Interviewer: The target is a DUF1858 domain-containing protein from the Terrabacteria group: MAISSKSKLREVLEDERAVAIIDEYIPGFVSNPELGPVAGMKMRVLLKFPQVGLPKEQIDEIIARLDALDAE

The starting nanobody, numbered sequentially along its chain, is: EVQLVESGGGLVQPGGSLRLSCAASGFTFSADFMSWVRQAPGKGLEWVATINQDGSEIDYVDSVKGRFTISRDNAKKSLYLQMNSLRAEDTAVYYCAKIDLGRDVRMYRGQGTLVTVSS

Designer: All structures and binding outcomes here are computed, not measured.

Interviewer: The first variant changes the binder's glutamate 57 to tyrosine, lysine 98 to serine, isoleucine 99 to asparagine and leucine 101 to methionine. In order, the old residues salt-bridge target Lys48, graze Gln51, touch Val38, and pack against Val38, Leu46 and Phe49. Is binding preserved?

Designer: No, predicted binding is greatly reduced. No reliable pose emerges, so contacts cannot show which substitution is responsible. The starting design remains the parent.

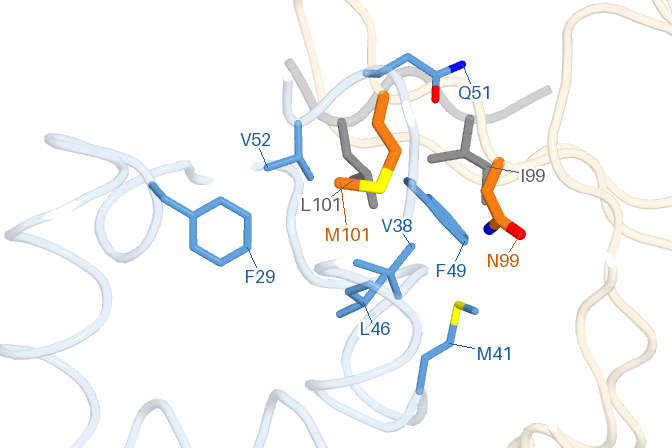
Leucine 101 to methionine and isoleucine 99 to asparagine, with old side chains gray, new ones orange, and target residues including Val38 and Phe49 blue. Here and below, any dashes link polar atoms that lie close in one sampled model; the description keeps to bonds found in a majority of the models.

Interviewer: Binder Phe33, in CDR1, rests on target Lys48, Phe49 and Pro50. Following phenylalanine 33 to tryptophan, how does binding compare with the parent's?

Designer: It is predicted to be comparable, and the parent stays. Tryptophan covers the same three residues, suggesting that this patch accepts a larger ring without rewarding it.

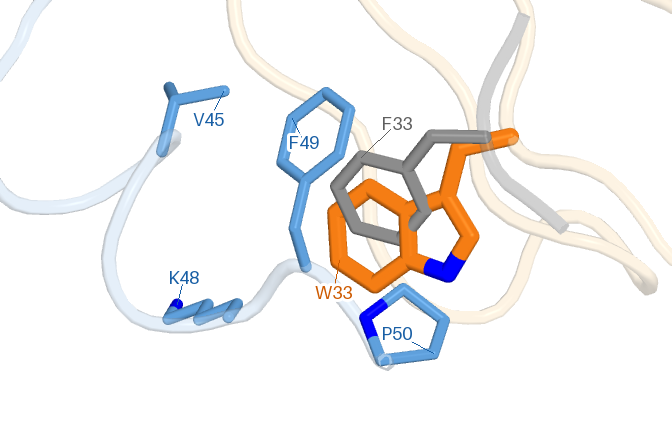
Phenylalanine 33 to tryptophan, beside target Lys48, Phe49 and Pro50.

Interviewer: Take aspartate 32 to leucine, phenylalanine 33 to glutamine, glycine 102 to asparagine and valine 105 to tryptophan. Besides Phe33's packing, binder Asp32 hydrogen-bonds to target Gln51, which the glycine grazes, and the valine touches target Asn32 and Glu34. Favourable or unfavourable?

Designer: Unfavourable, as modelled. The tryptophan reaches target Phe29, Leu46, Phe49 and Gln51, and the glutamine bonds to the target's Lys48 backbone. But position 32 loses its hydrogen bond, and binder Leu101 loses target Leu46. The tryptophan may compete for Leu101's space.

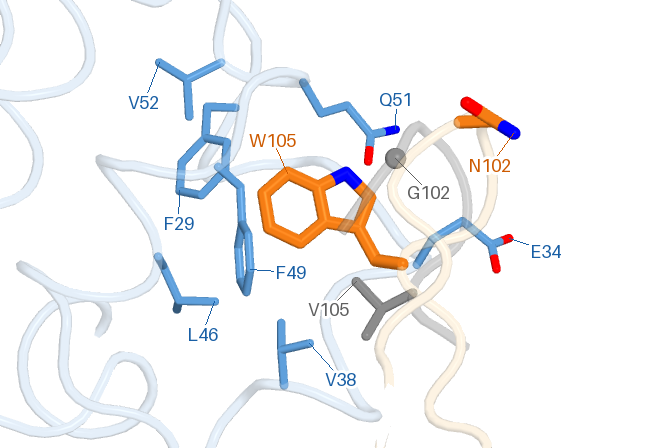
Valine 105 to tryptophan and glycine 102 to asparagine near target Phe29, Leu46 and Phe49, with the old binder laid onto the new pose.

Interviewer: Binder Arg103, in CDR3, only brushes target Asn32. Would arginine 103 to leucine be a step backward?

Designer: No, the prediction is more like standing still, and it isn't kept. Position 103 now hydrogen-bonds to Asn32 through its backbone, so its side chain probably matters little.

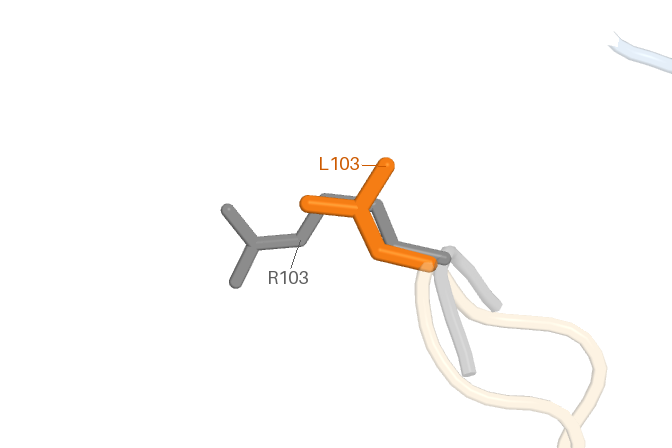
Arginine 103 to leucine, with the old binder laid onto the new pose and no target residue near enough to draw.

Interviewer: Next are alanine 31 to arginine, phenylalanine 33 to isoleucine, valine 105 to lysine and methionine 107 to phenylalanine. The originals respectively graze target Pro50, cover Lys48 through Pro50, touch Asn32 and Glu34, and rest on Pro37. Is binding preserved?

Designer: No, it is predicted to fall sharply, with no dependable pose. Removing an aromatic ring while adding bulk and positive charge may spoil the fit, but no single cause is isolated.

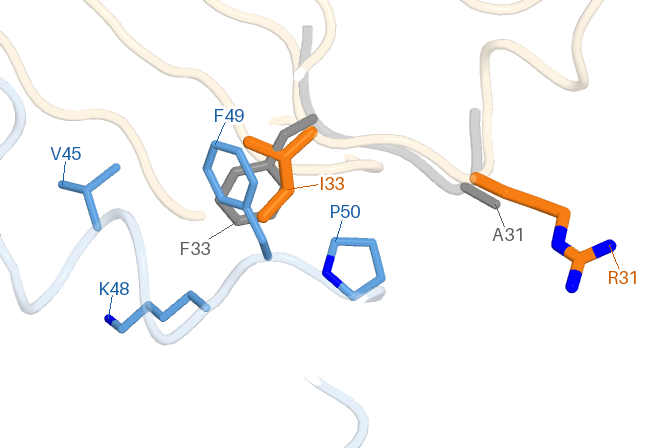
Phenylalanine 33 to isoleucine and alanine 31 to arginine, with target Lys48, Phe49 and Pro50.

Interviewer: Consider aspartate 59 to serine, leucine 101 to isoleucine, glycine 102 to aspartate and arginine 103 to tyrosine. Binder Asp59, in CDR2, salt-bridges target Lys42 and touches Val45. The leucine occupies its hydrophobic patch, while the other two skim target Gln51 and Asn32. How does this compare?

Designer: It is predicted to bind worse than the parent. Serine loses the salt bridge, and isoleucine trades target Val38 for Phe29. These changes may outweigh the new aspartate's packing on Gln51 and the tyrosine's backbone bond to Asn32.

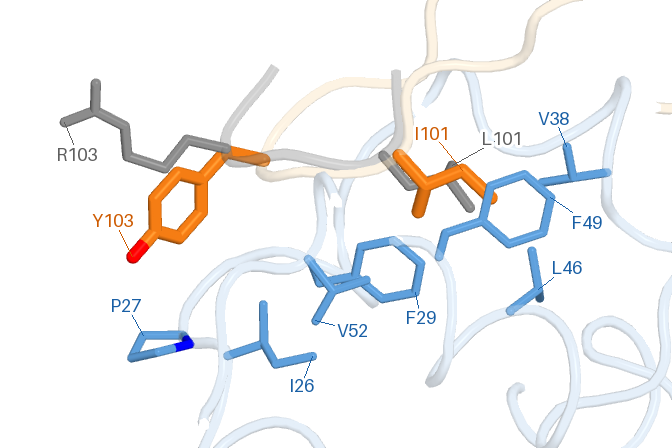
Leucine 101 to isoleucine and arginine 103 to tyrosine, with target Phe29, Leu46 and Phe49.

Interviewer: Binder Gly102 hardly reaches target Gln51. Is glycine 102 to methionine favourable or unfavourable?

Designer: Neither; it looks neutral in the prediction, so glycine stays. Methionine only skims target Asn32 and Gln51, apparently finding nowhere to bury itself.

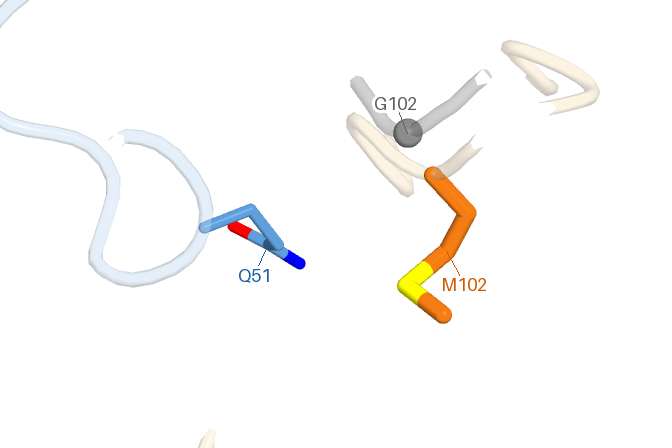
Glycine 102 to methionine near target Gln51, with the old binder laid onto the new pose.

Interviewer: What about phenylalanine 33 to tryptophan, aspartate 59 to glutamine, leucine 101 to valine and methionine 107 to lysine? Their target partners include Phe49, Lys42, Leu46 and Pro37, respectively. A step backward?

Designer: Yes, computed binding worsens greatly, leaving no trustworthy pose. The tryptophan is tolerated alone, so suspicion falls on the lost acid, the shorter residue at 101, the added lysine, or their combination.

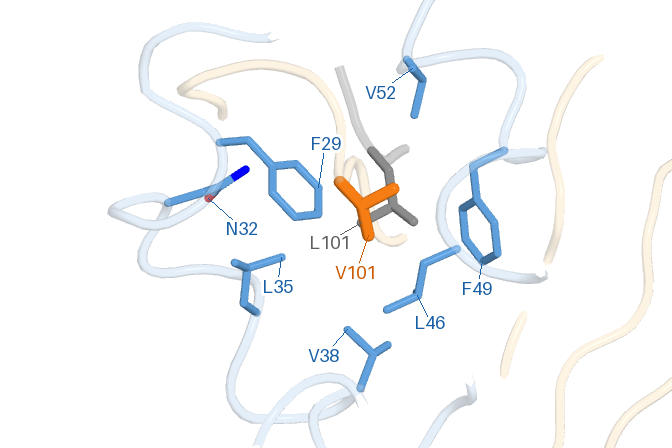
Leucine 101 to valine, among target Val38, Leu46 and Phe49.

Interviewer: Binder Leu101 sits against target Val38, Leu46 and Phe49, with a backbone-to-backbone hydrogen bond to Val52. Is binding preserved with leucine 101 to tryptophan alone?

Designer: No, predicted binding is reduced. Tryptophan keeps that packing and adds target Phe29 and Val52, but the hydrogen bond disappears. The ring may be too bulky for the loop to seat well, despite touching more residues.

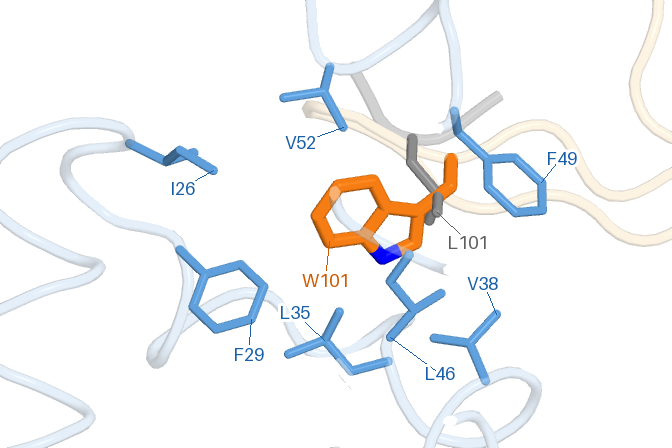
Leucine 101 to tryptophan, among target Phe29, Val38, Leu46, Phe49 and Val52.

Interviewer: Binder Glu57, in CDR2, lies against target Lys48 and salt-bridges it. Following glutamate 57 to tyrosine alone, how does the binder compare?

Designer: It is predicted to bind far better, and becomes the parent. Tyrosine packs against target Val45 and Lys48. Covering valine and lysine's hydrocarbon stem plausibly pays more than a salt bridge competing with water. Elsewhere, binder Leu101 gains target Gln51, and binder Val105 gains target Val38. The first variant also contains this substitution, so its companions there apparently mask the benefit.

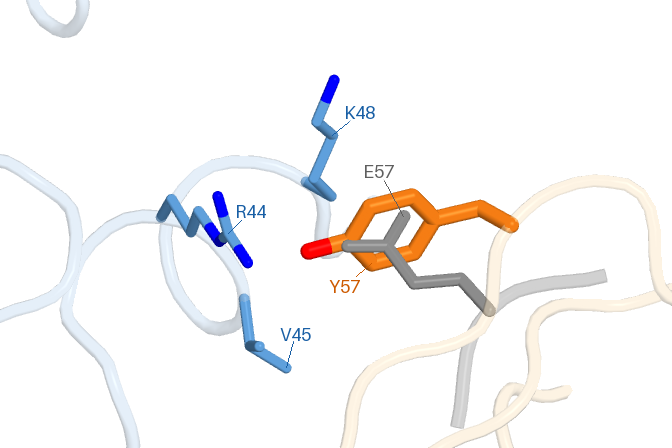
Glutamate 57 to tyrosine, beside target Arg44, Val45 and Lys48.

Interviewer: Now phenylalanine 33 to glutamate, threonine 50 to phenylalanine, tyrosine 57 to serine and leucine 101 to aspartate. Binder Thr50 touches target Val45 and Phe49, and the others cover the surrounding surface, including Leu46 and Lys48. Favourable or unfavourable?

Designer: Strongly unfavourable in the prediction, with no credible pose. Burying acids against nonpolar surface is costly and probably contributes, though losing tyrosine or crowding position 50 could too.

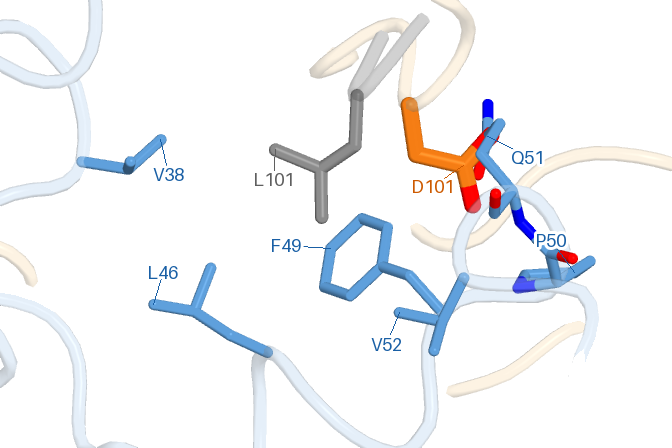
Leucine 101 to aspartate near target Val38, Leu46 and Phe49, with the variant laid onto the earlier design's pose.

Interviewer: Take isoleucine 99 to tyrosine, leucine 101 to tyrosine, glycine 102 to glutamate and aspartate 104 to proline. The isoleucine touches target Met41 and Phe49, the leucine holds its patch, the glycine skims target Gln51, and the aspartate sits near like-charged target Glu34. Is this a step backward?

Designer: Yes, modelled binding worsens. Binder Tyr99 adds target Pro37 and Val38, and proline meets Glu34. However, binder positions 101 and 105 lose Val38, and binder Asp100 loses its hydrogen bond to Gln51. The larger rings may displace the loop.

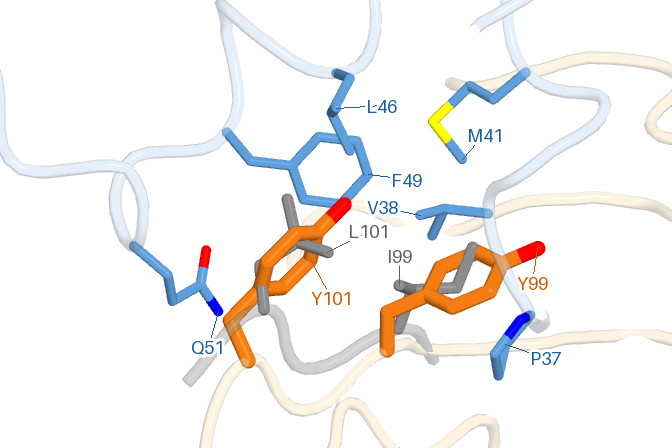
Leucine 101 to tyrosine and isoleucine 99 to tyrosine, with target Pro37, Val38, Met41 and Phe49.

Interviewer: Next come aspartate 54 to asparagine, tyrosine 57 to glutamate, aspartate 100 to glutamate and leucine 101 to methionine. The first has no steady contact, while the others respectively cover target Val45 and Lys48, hydrogen-bond to Gln51, and fill the Leu46 patch. Is binding preserved?

Designer: No, it is predicted to drop steeply. Position 57 regains its salt bridge but loses Val45, and position 100 loses its hydrogen bond, although methionine gains a backbone bond to target Val52. Undoing the tyrosine probably explains much of the drop.

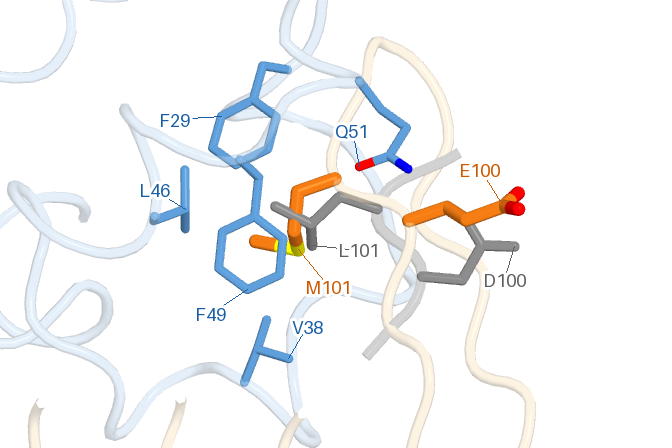
Leucine 101 to methionine and aspartate 100 to glutamate, with target Leu46, Phe49 and Gln51.

Interviewer: Consider alanine 31 to serine, glycine 102 to aspartate, aspartate 104 to histidine and methionine 107 to leucine. The alanine has no stable partner, and the others respectively skim target Gln51, face Glu34 and rest on Pro37. How does this variant compare?

Designer: It is predicted to bind better, and all four substitutions carry forward. Histidine packs against Glu34 and hydrogen-bonds to it. The other three change their contacts little, and binder Asp100 loses its bond to Gln51. Replacing repulsion between acids with a hydrogen bond is the likeliest benefit, though it isn't isolated.

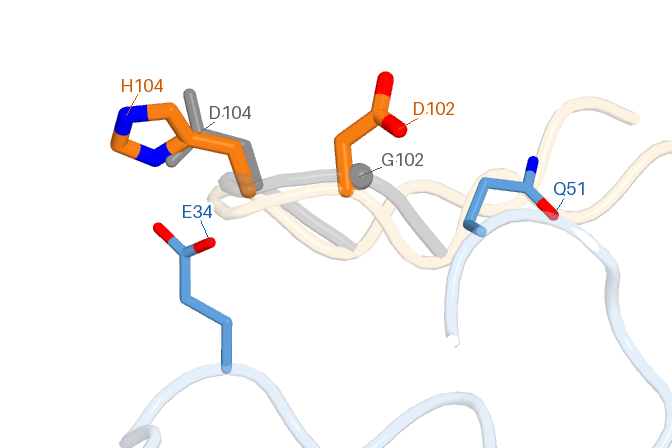
Aspartate 104 to histidine and glycine 102 to aspartate, with target Glu34 and Gln51.

Interviewer: Now tyrosine 57 to phenylalanine, isoleucine 99 to leucine, aspartate 102 to lysine and valine 105 to leucine. On the target, the tyrosine covers Val45 and Lys48; the isoleucine meets Val38, Met41 and Phe49; the aspartate grazes Asn32 and Gln51; and the valine touches Val38 and backbone-bonds to Glu34. Favourable or unfavourable?

Designer: Very unfavourable, by prediction. Packing largely survives, but the backbone hydrogen bonds from binder 105 to target Glu34 and binder 103 to target Asn32 vanish. Isoleucine and valine branch near the backbone and may help shape CDR3, though the lost hydroxyl or reversed charge could also matter.

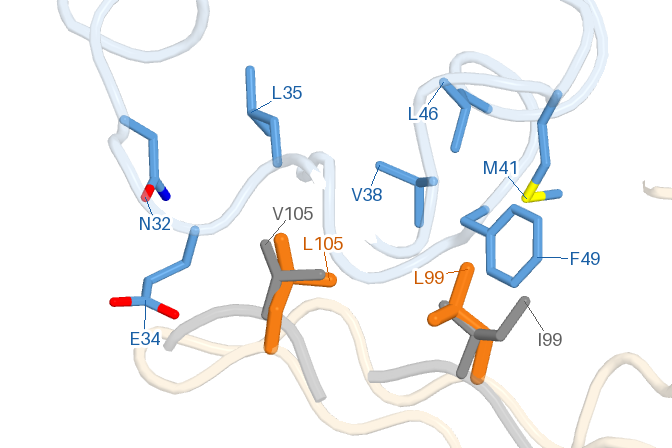
Isoleucine 99 to leucine and valine 105 to leucine, with target Asn32, Glu34, Val38 and Met41.

Interviewer: What of tyrosine 57 to threonine, isoleucine 99 to phenylalanine, leucine 101 to histidine and aspartate 102 to threonine? The first three cover target residues including Val45, Met41 and Leu46, while the aspartate brushes Asn32 and Gln51. A step backward?

Designer: Yes, predicted binding worsens severely. Without a reliable pose, I can only suspect that disturbing several packing residues together is too much.

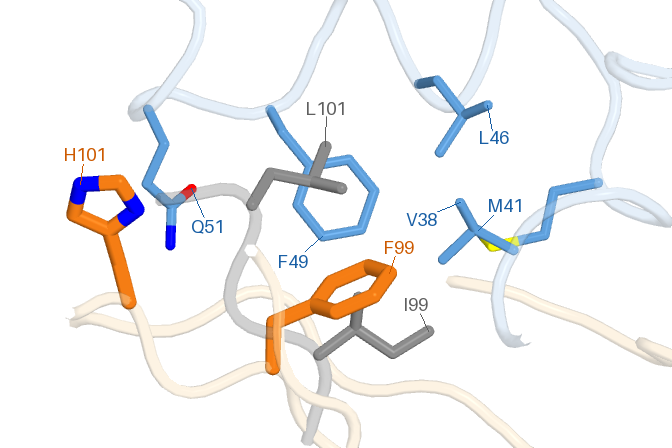
Leucine 101 to histidine and isoleucine 99 to phenylalanine near target Met41, Leu46 and Phe49, with the variant laid onto the earlier design's pose.

Interviewer: Binder Tyr57 still covers target Val45 and Lys48. Is binding preserved with tyrosine 57 to glutamate alone?

Designer: No, it is predicted to be much reduced. Glutamate scarcely reaches Lys48 and forms no salt bridge. This isolated reversal supports the idea that the ring's packing matters.

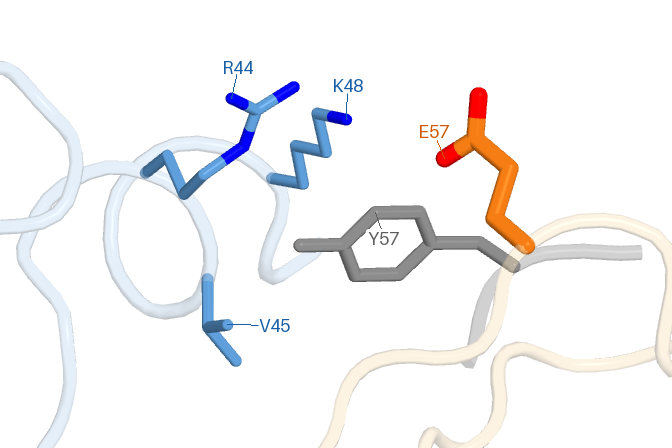
Tyrosine 57 to glutamate, beside target Arg44, Val45 and Lys48.

Interviewer: Take aspartate 32 to glutamate, aspartate 100 to tryptophan, aspartate 102 to glycine and leucine 107 to methionine. Binder Asp32 now lacks a steady contact, the other aspartates skim target Gln51, and the leucine rests on target Pro37. How does this compare?

Designer: It is predicted to bind better than the parent, and is kept. Tryptophan packs against Gln51, the other substituted positions keep similar contacts, and binder Arg106 gains a salt bridge to target Glu34. Both the ring and a less acidic loop may help.

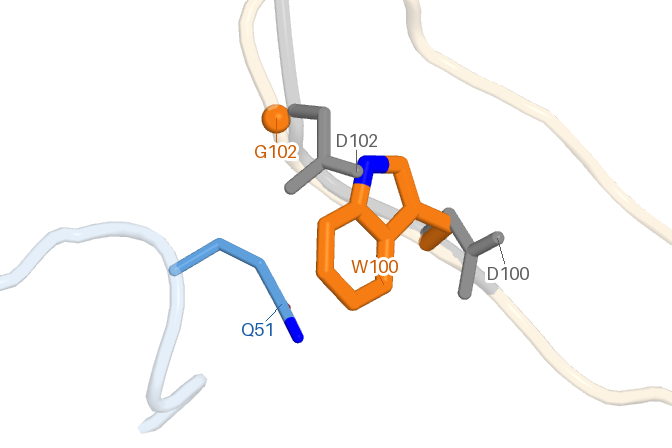
Aspartate 102 to glycine and aspartate 100 to tryptophan, beside target Gln51.

Interviewer: Which design is best overall?

Designer: That variant, predicted to bind far better than the start: EVQLVESGGGLVQPGGSLRLSCAASGFTFSSEFMSWVRQAPGKGLEWVATINQDGSYIDYVDSVKGRFTISRDNAKKSLYLQMNSLRAEDTAVYYCAKIWLGRHVRMYRGQGTLVTVSS

It retains Ser31, Glu32, Tyr57, Trp100 and His104, while positions 102 and 107 have their original residues again.

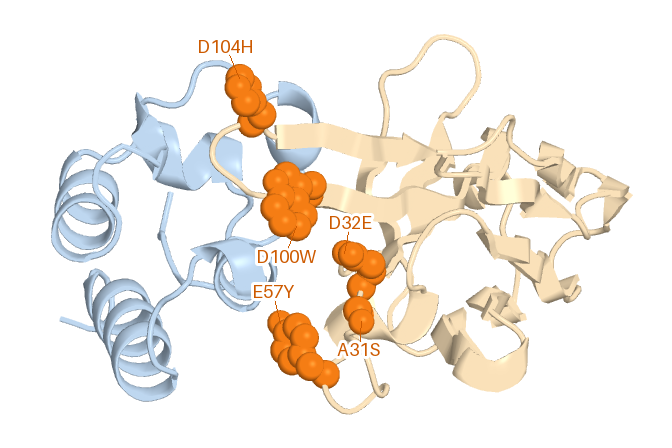
The final complex, with the target pale blue, the binder pale orange, and side chains differing from the start as orange spheres.

Interviewer: What does this target want from a binder?

Designer: The predictions favour well-fitted hydrophobic packing. The clearest case is binder Tyr57 over target Val45 and Lys48. They also favour an aromatic residue at binder 33 against target Phe49 and Pro50, and binder Ile99 and Leu101 across target Val38, Met41, Leu46 and Phe49. Every variant replacing Leu101 fares worse, though only tryptophan is tried alone.

Around that core, the evidence comes from combined substitutions. It favours an acid at binder 59 facing target Lys42 and Arg44, tryptophan at binder 100 against target Gln51, and binder His104, Val105 and Arg106 engaging target Glu34. The predictions argue against glutamate at binder 57, bulky rings or polar residues at 101, and probably an acid at 104.